User: The target is a DegV family protein from Listeria.

Target sequence: MSYSRKSEQQKKAFRRIDGLLAEAVENGQAQQAYIVHGNCYEKAETWKAELQVAHPHVDFKISYFGPVIATHLGAGSLALVWTIK

Starting binder: QGLTPEEFRELARHPQMIIILPDGSVHEDGKPPPSLDRELEEIREAIRREIARLLRERPGNADLRRFFAQLEAARSPSGWLVVLIAFEEYLRQ

This is the structural model for those sequences.
């Protein structure tokens, strides 16, 4: 039960972010975006590839959390941040 | 593959960061009840102390003064996290 809830939470989290990003792109608020990861580059790269297909005009790049932030958030953490150019 | 100074300046203008933790919980600025508020405050304070420490050693360093001022001016977790990411990248240089 509990581990199944965590998997469902992750799916909801990604769907939530997808909606927020799509809204931001539509409103002209997302022209450049960074996928930031805590020691999970392959996840970040997969996510970037999916987002780039969905939003071909957004400039996506990958960055990573440094030691202070990563220690607090944990390995496997992901973030998406966007802005205008 | 970190943020460049130009990329940091662009992100700092209108930051909006969404964080997914390993357990699947999500942080968005202003969304209650945020389970990350204490964790984010701890991160902010830890890095604020580190910048202040480095400034005591190098009080004329323009980059450190800029990071400290930007961190103090930031009004949201997205705002100060962008500063913190850029600061950690600066330390790697």
């Amino acid at each position: 039960m509990s581990y199944s809830r965590k998997s469902e939470q992750q799916k909801k989290a990604f769907r939530r972010i997808d909606g927020l990003l799509a809204e931001a792109v539509e409103n002209g608020q997302a022209q450049q975006a960074y996928i930031v990861h805590g020691n999970c580059y392959e996840k970040a790269e997969t996510w970037k590839a999916e987002l780039q297909v969905a939003h071909p005009h957004v400039d996506f790049k990958i960055s990573y959390f440094g030691p202070v932030i990563a220690t607090h958030l944990g390995a496997g953490s992901l973030a998406l941040v966007w802005t205008i150019k | 593959q970190g943020l460049t100074p130009e990329e940091f300046r662009e992100l700092a203008r209108h930051p909006q960061m969404i964080i997914i933790l390993p357990d699947g919980s999500v942080h968005e600025d202003g969304k209650p009840p945020p389970s990350l508020d204490r964790e984010l405050e701890e991160i902010r304070e830890a890095i604020r102390r580190e910048i202040a420490r480095l400034l005591r050693e190098r009080p004329g360093n323009a980059d450190l003064r800029r990071f400290f001022a930007q961190l103090e001016a930031a009004r949201s977790p997205s705002g100060w996290l962008v500063v913190l990411i850029a600061f950690e990248e600066y330390l790697r240089q």

Reply: All structures and binding effects discussed here come from computational prediction rather than measurement.

User: Going by the predictions, is V82A something I'd regret ordering?

Reply: Probably; predicted binding gets much worse. The binder's Val82, in helix 4, only grazes target Val81, yet the alanine mutant has no reliable docked position. So slight a contact doesn't explain the loss; valine may support the binder's own fold.

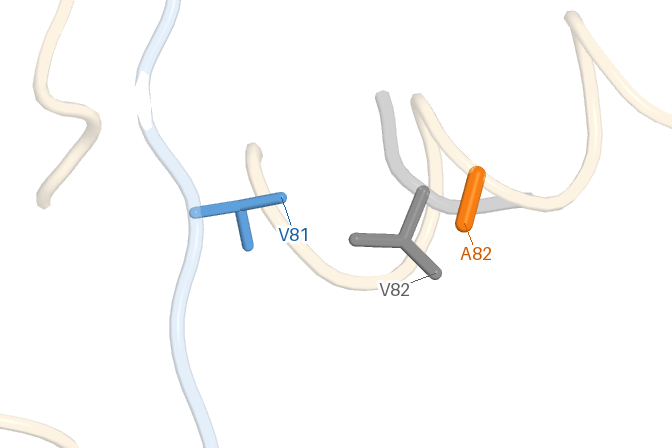
V82A overlaid on the earlier pose near Val81, with the old side chain gray, the new one orange and the target's residues blue. In every panel, a dashed line is a polar contact in that particular model; only those that persist from model to model count as bonds in the text.

User: Comment on whether E88Q favours or disfavours binding.

Reply: It disfavours predicted binding. The binder's Glu88, also in helix 4, hydrogen-bonds to the backbone of target Gly66, Val68 and Ile69, where a helix begins. Glutamine bonds to the backbone of Tyr64 and Gly66 instead. A negative charge probably suits the exposed NH groups of that helix end better than a neutral amide does.

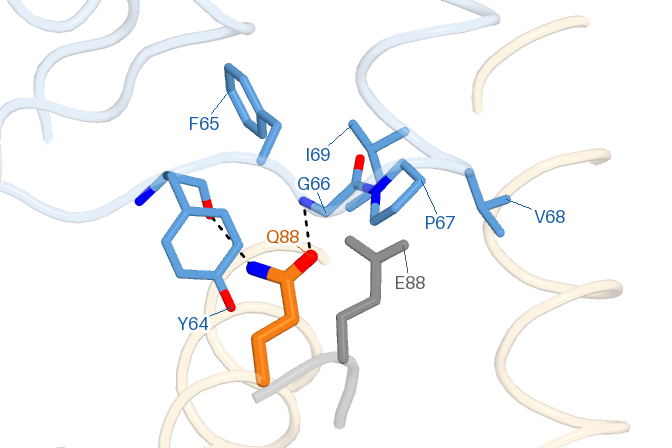
E88Q beside target Tyr64 through Ile69.

User: Does E42R with E88P weaken binding?

Reply: Yes, it is predicted to. In binder helix 2, Glu42 only brushes target His72, and arginine finds no lasting partner. Pro88 rests against target Tyr64 but loses glutamate's hydrogen bonds, and may distort helix 4. I suspect the proline, though the edits aren't separated.

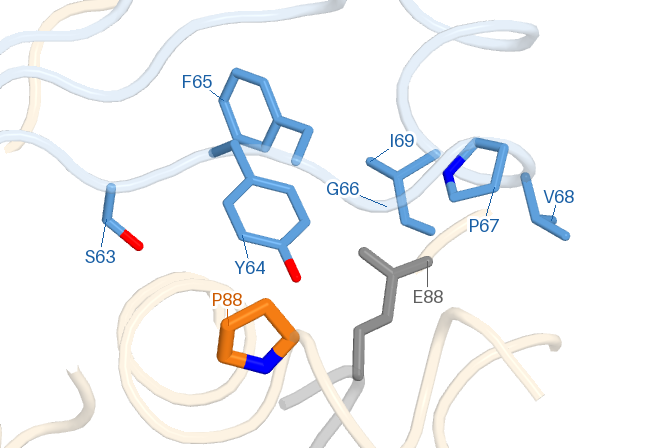
E88P beside target Ser63 through Ile69.

User: Tell me whether E10N with Q16W leaves binding better or worse than the current lead.

Reply: Worse, in the model. Binder position 10, in helix 1, skims target Thr83, Ile84 and Lys85 either way. In strand 1, Trp16 keeps glutamine's backbone pairing and packing with target Trp82. Elsewhere, binder Pro22 loses its hydrogen bond to target Gln10. The contacts don't reveal which edit is responsible.

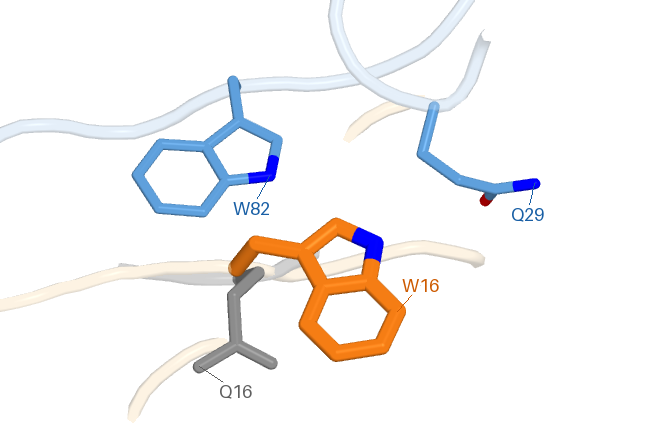
Q16W with target Gln29 and Trp82.

User: Would I regret ordering E7R with E28V?

Reply: Probably; computed binding gets worse. The binder's Glu7, in helix 1, hydrogen-bonds to target Tyr34 and forms a salt bridge with Lys61; arginine bonds to Gln32 instead. In a binder loop, Val28 keeps glutamate's contact with target Leu20 but loses the salt bridge to Arg16. Either lost charge pair could matter.

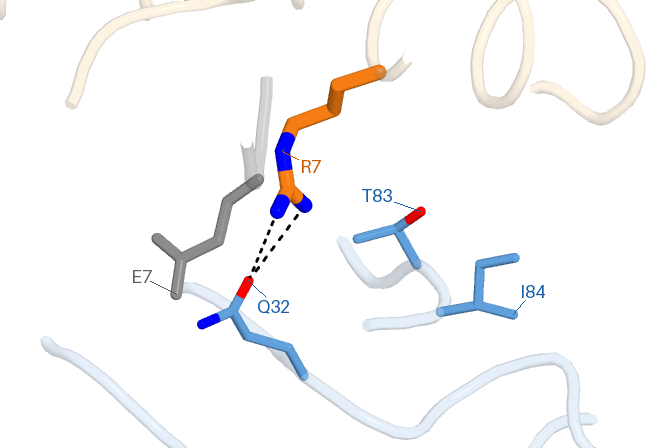
E7R with target Gln32, Thr83 and Ile84, the old binder overlaid on the new pose.

User: Does E88F favour or disfavour binding?

Reply: It strongly disfavours predicted binding. The mutant has no trustworthy pose. Phenylalanine's ring cannot reproduce the hydrogen bonds from binder Glu88 to the target backbone, and may be too bulky there.

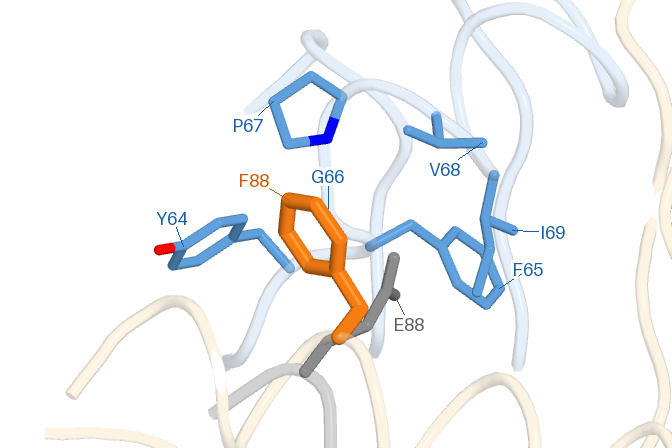
E88F beside target Tyr64 through Ile69.

User: Does E88M weaken binding?

Reply: Yes, sharply, by prediction. Again the binder's placement is uncertain. Methionine is flexible and nearer glutamate's size, which suggests that the target backbone around Val68 needs a polar partner more than mere packing.

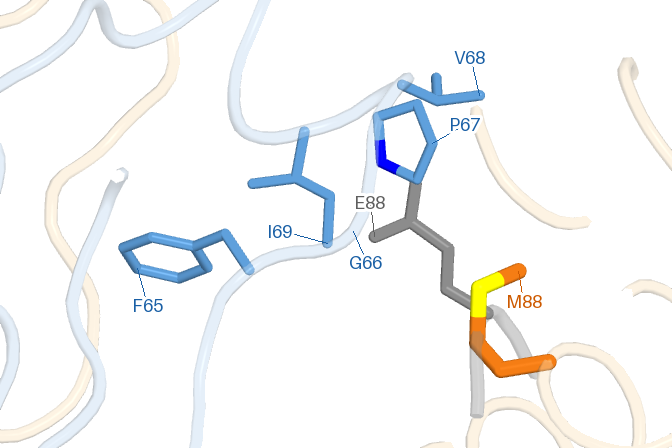
E88M overlaid on the earlier pose, beside target Phe65 through Ile69.

User: Is binding better or worse with M17D than with the current lead?

Reply: Far worse, as modelled. The binder's Met17, in strand 1, lies against Ala79 and Val81 on a target strand. Aspartate yields no convincing complex, plausibly because it puts a charge on a hydrophobic patch and is a poor strand former.

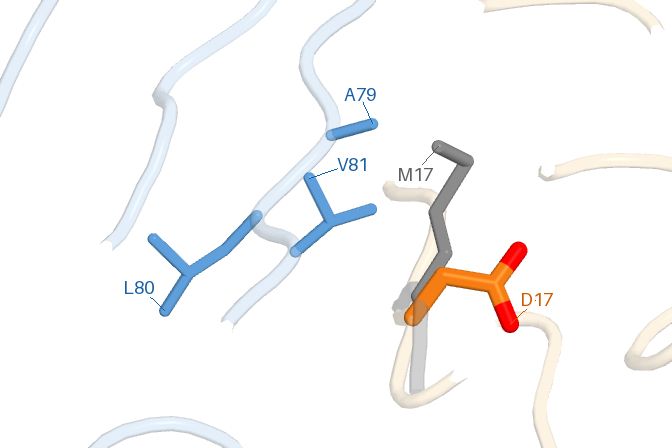
M17D with target Ala79, Leu80 and Val81.

User: Is I19V an order I'd regret?

Reply: Probably; predicted binding gets worse. Either side chain at this spot in binder strand 1 makes only glancing contact with target Leu73, Leu78 and Ala79. The mutant even gains contacts elsewhere, so the interface offers no clear explanation.

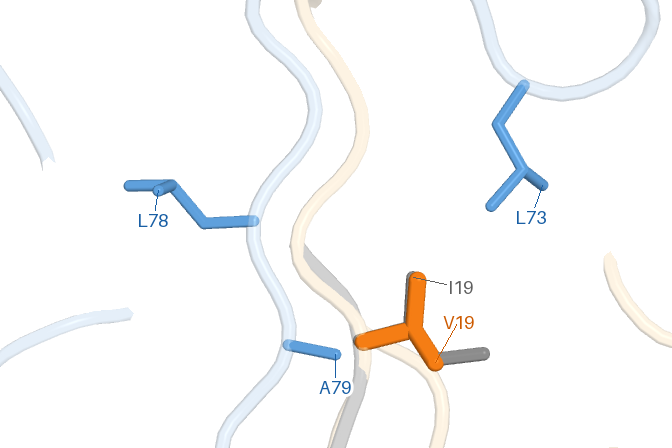
I19V with target Leu73, Leu78 and Ala79.

User: Comment on whether I18W with E88T favours or disfavours binding.

Reply: The pair heavily disfavours computed binding, leaving no dependable pose. The binder's Ile18 nestles among target Ile17, Leu20 and Trp82 while pairing its backbone with Leu80. Tryptophan may overfill that space, and threonine lacks the reach and charge of binder Glu88. Either could be enough.

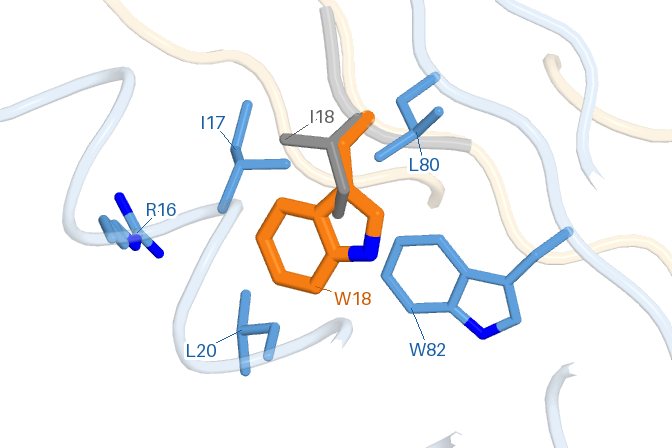
I18W with target Arg16, Ile17, Leu20, Leu80 and Trp82.

User: Does E39R weaken binding?

Reply: No, it is predicted to strengthen it. In binder helix 2, Glu39 simply leans on target His72, whereas arginine hydrogen-bonds to that residue's backbone. His72 lies near the end of a helix, where free carbonyls likely welcome a positive donor. Binder Ile20 also gains contact with target Trp47. This mutant becomes the current lead.

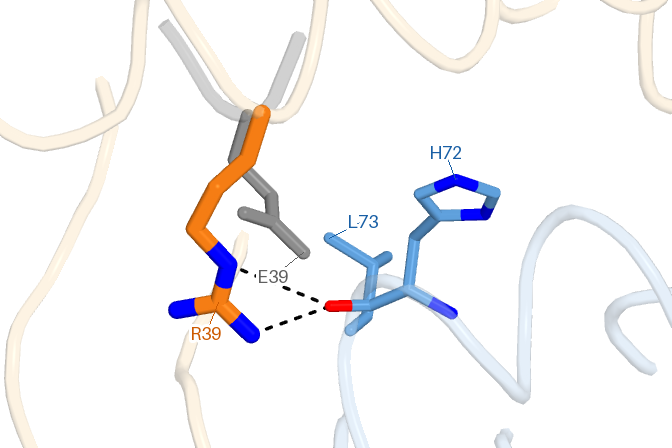
E39R with target His72 and Leu73.

User: Tell me whether adding Q16V leaves binding better or worse than the current lead.

Reply: Much better, according to the prediction. Binder Val16 retains the backbone pairing and packing with target Trp82 and adds contact with Ile84. A compact, branched hydrophobic residue probably suits both the strand and these neighbours. Tryptophan, tried alongside E10N, gained no such contact. Q16V joins E39R in the current lead.

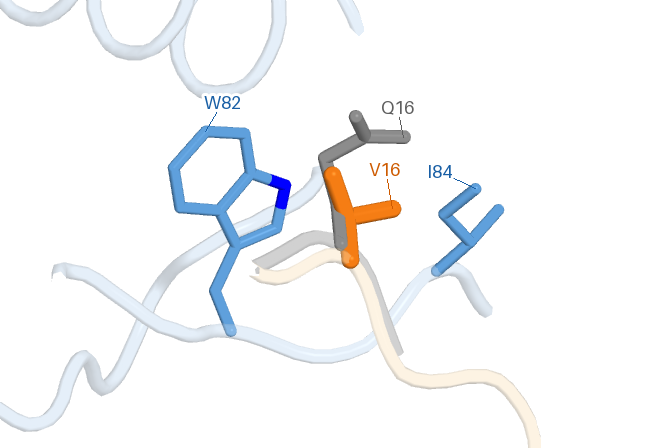
Q16V with target Trp82 and Ile84.

User: Would I regret I85T, binding-wise?

Reply: Probably; modelled binding gets far worse. The binder's Ile85, in helix 4, sits against target Phe65. Smaller, polar threonine loses that contact and hardly reaches Tyr64 and Ile69. Binder His14 and Val16 also lose contacts with target Ile84, so this hydrophobic anchor may steady the wider interface.

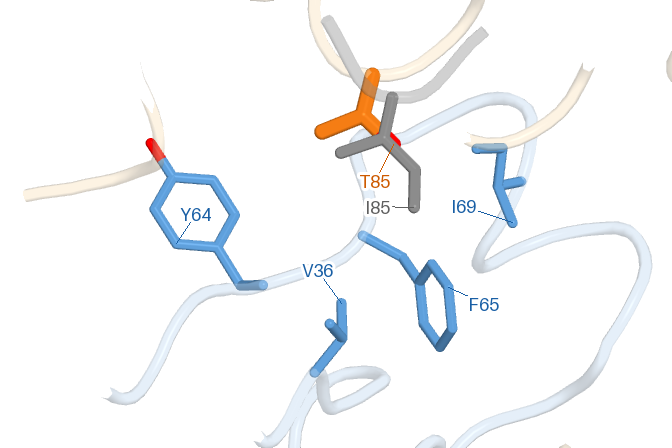
I85T with target Val36, Tyr64, Phe65 and Ile69.

User: Does E88N favour or disfavour binding?

Reply: It disfavours predicted binding by a wide margin. Asparagine hydrogen-bonds to target Ser63 and the Tyr64 backbone, abandoning glutamate's bonds to Val68 and Ile69. Binder Glu7 also loses its salt bridge to target Lys61. As with glutamine, bonds made elsewhere seem a poor substitute for capping the target helix.

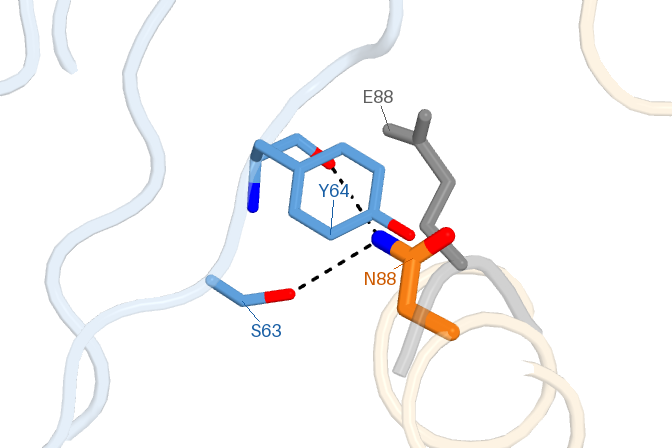
E88N with target Ser63 and Tyr64, the old binder overlaid on the new pose.

User: Does I18L with E89Q weaken binding?

Reply: No, the pair strengthens it in the model. Binder Leu18 preserves isoleucine's contacts. In helix 4, Glu89 hydrogen-bonds to target Tyr64; glutamine packs against that residue and bonds to its backbone and to Ser63, although binder Arg92 loses its own bond to Tyr64. The amide's ability to both donate and accept may help, but neither edit is tested alone. Both enter the current lead.

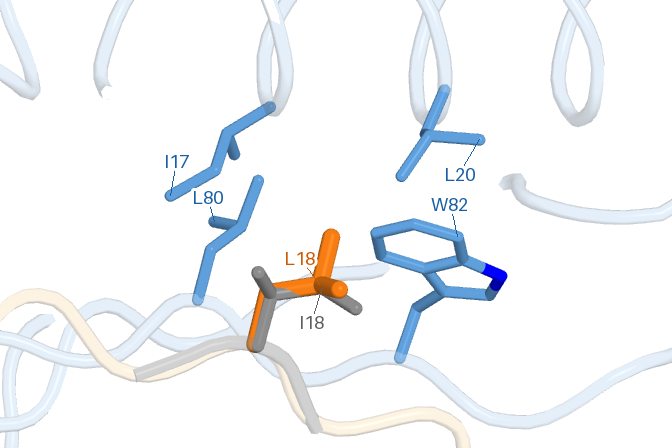
I18L with target Ile17, Leu20, Leu80 and Trp82.

User: Does L3E leave binding better or worse than the current lead?

Reply: Far worse, as computed. Leu3, in the binder's opening loop, covers target Tyr34, while glutamate holds no stable contact. Binder Glu10 also loses its bonds to target Thr83 and Lys85. Hydrophobic packing on the tyrosine probably helps seat this end of the binder.

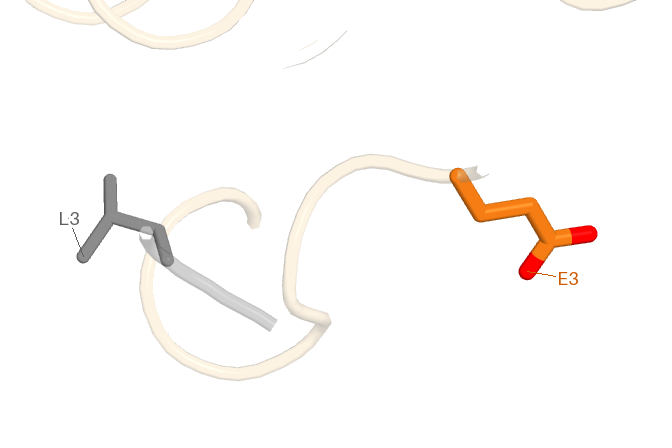
L3E, with the old binder overlaid on the new pose and no target residue close enough to draw.

User: Is H14N with R92Q something I'd regret ordering?

Reply: Not really; predicted binding is about unchanged. In a binder loop, Asn14 keeps histidine's backbone hydrogen bonds with target Thr83 and Ile84, and its packing on Ile84. Binder Arg92, in helix 4, rests on target Tyr64, which glutamine scarcely touches, so that contact looks dispensable. The current lead stays.

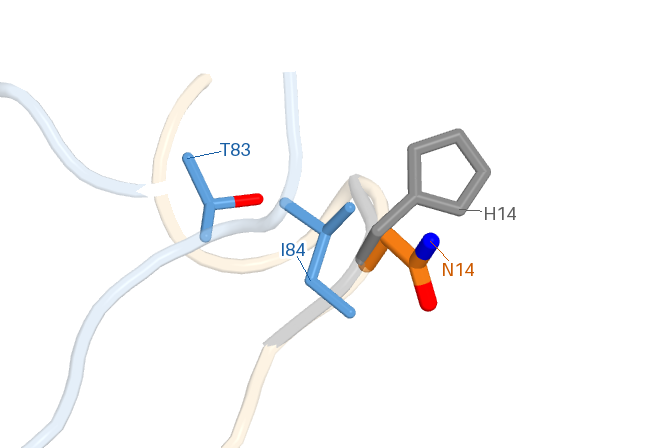
H14N, from the double mutant, with target Thr83 and Ile84.

User: Comment on whether H14N alone favours or disfavours binding.

Reply: It does neither, by prediction. The same contacts with target Thr83 and Ile84 persist, probably because the hydrogen bonds rely on backbone. Binder Glu10 loses its salt bridge to target Lys85 at no evident cost. The current lead keeps His14.

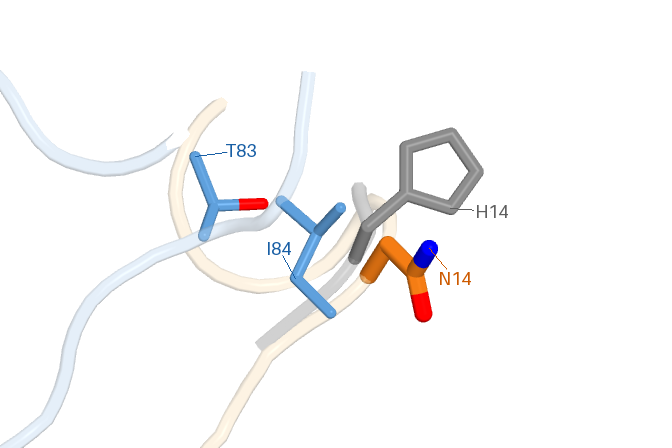
H14N alone with target Thr83 and Ile84.

User: Which design is best overall?

Reply: The one carrying Q16V, I18L, E39R and E89Q. It is predicted to bind far better than the starting binder, with a confidently modelled interface.

Its sequence: QGLTPEEFRELARHPVMLIILPDGSVHEDGKPPPSLDRRLEEIREAIRREIARLLRERPGNADLRRFFAQLEAARSPSGWLVVLIAFEQYLRQ

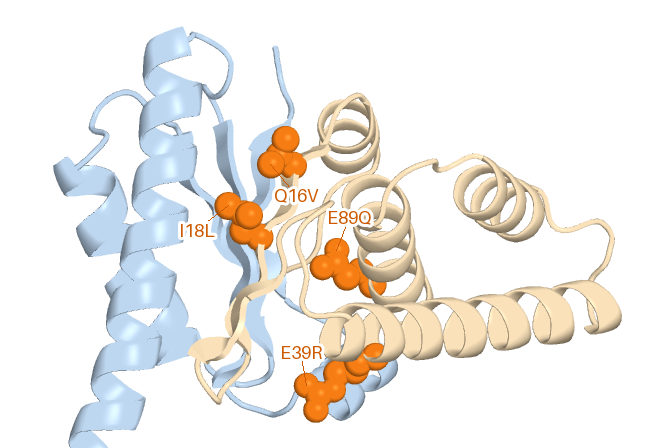
The final complex, with the target pale blue, the binder pale orange and side chains that differ from the start as orange spheres.

User: What does this target want from a binder?

Reply: The predictions favour a hydrophobic binder strand paired with the target backbone at Leu78, Leu80 and Trp82. On the binder, that means compact valine at 16, methionine at 17, leucine or isoleucine at 18, and Ile20 against target Ala13, Phe14 and Ile17. Binder Leu3 on target Tyr34 and binder Ile85 on target Phe65 provide further hydrophobic anchors.

They also favour charges matched to the target helix ends: binder Glu88 at the backbone of Val68 and Ile69, and binder Arg39 at that of His72. Binder Gln89 appears to suit target Ser63 and Tyr64, though its benefit is inseparable from I18L. Binder positions 14 and 92 tolerate asparagine and glutamine, respectively.

The predictions argue against replacing binder Glu88, putting charged or polar residues at 3, 17 or 85, and shrinking Ile19 or Val82 despite their faint contacts. Tryptophan at 16 or 18 and removal of the Glu7 and Glu28 salt bridges also look risky, although that evidence comes only from double mutants.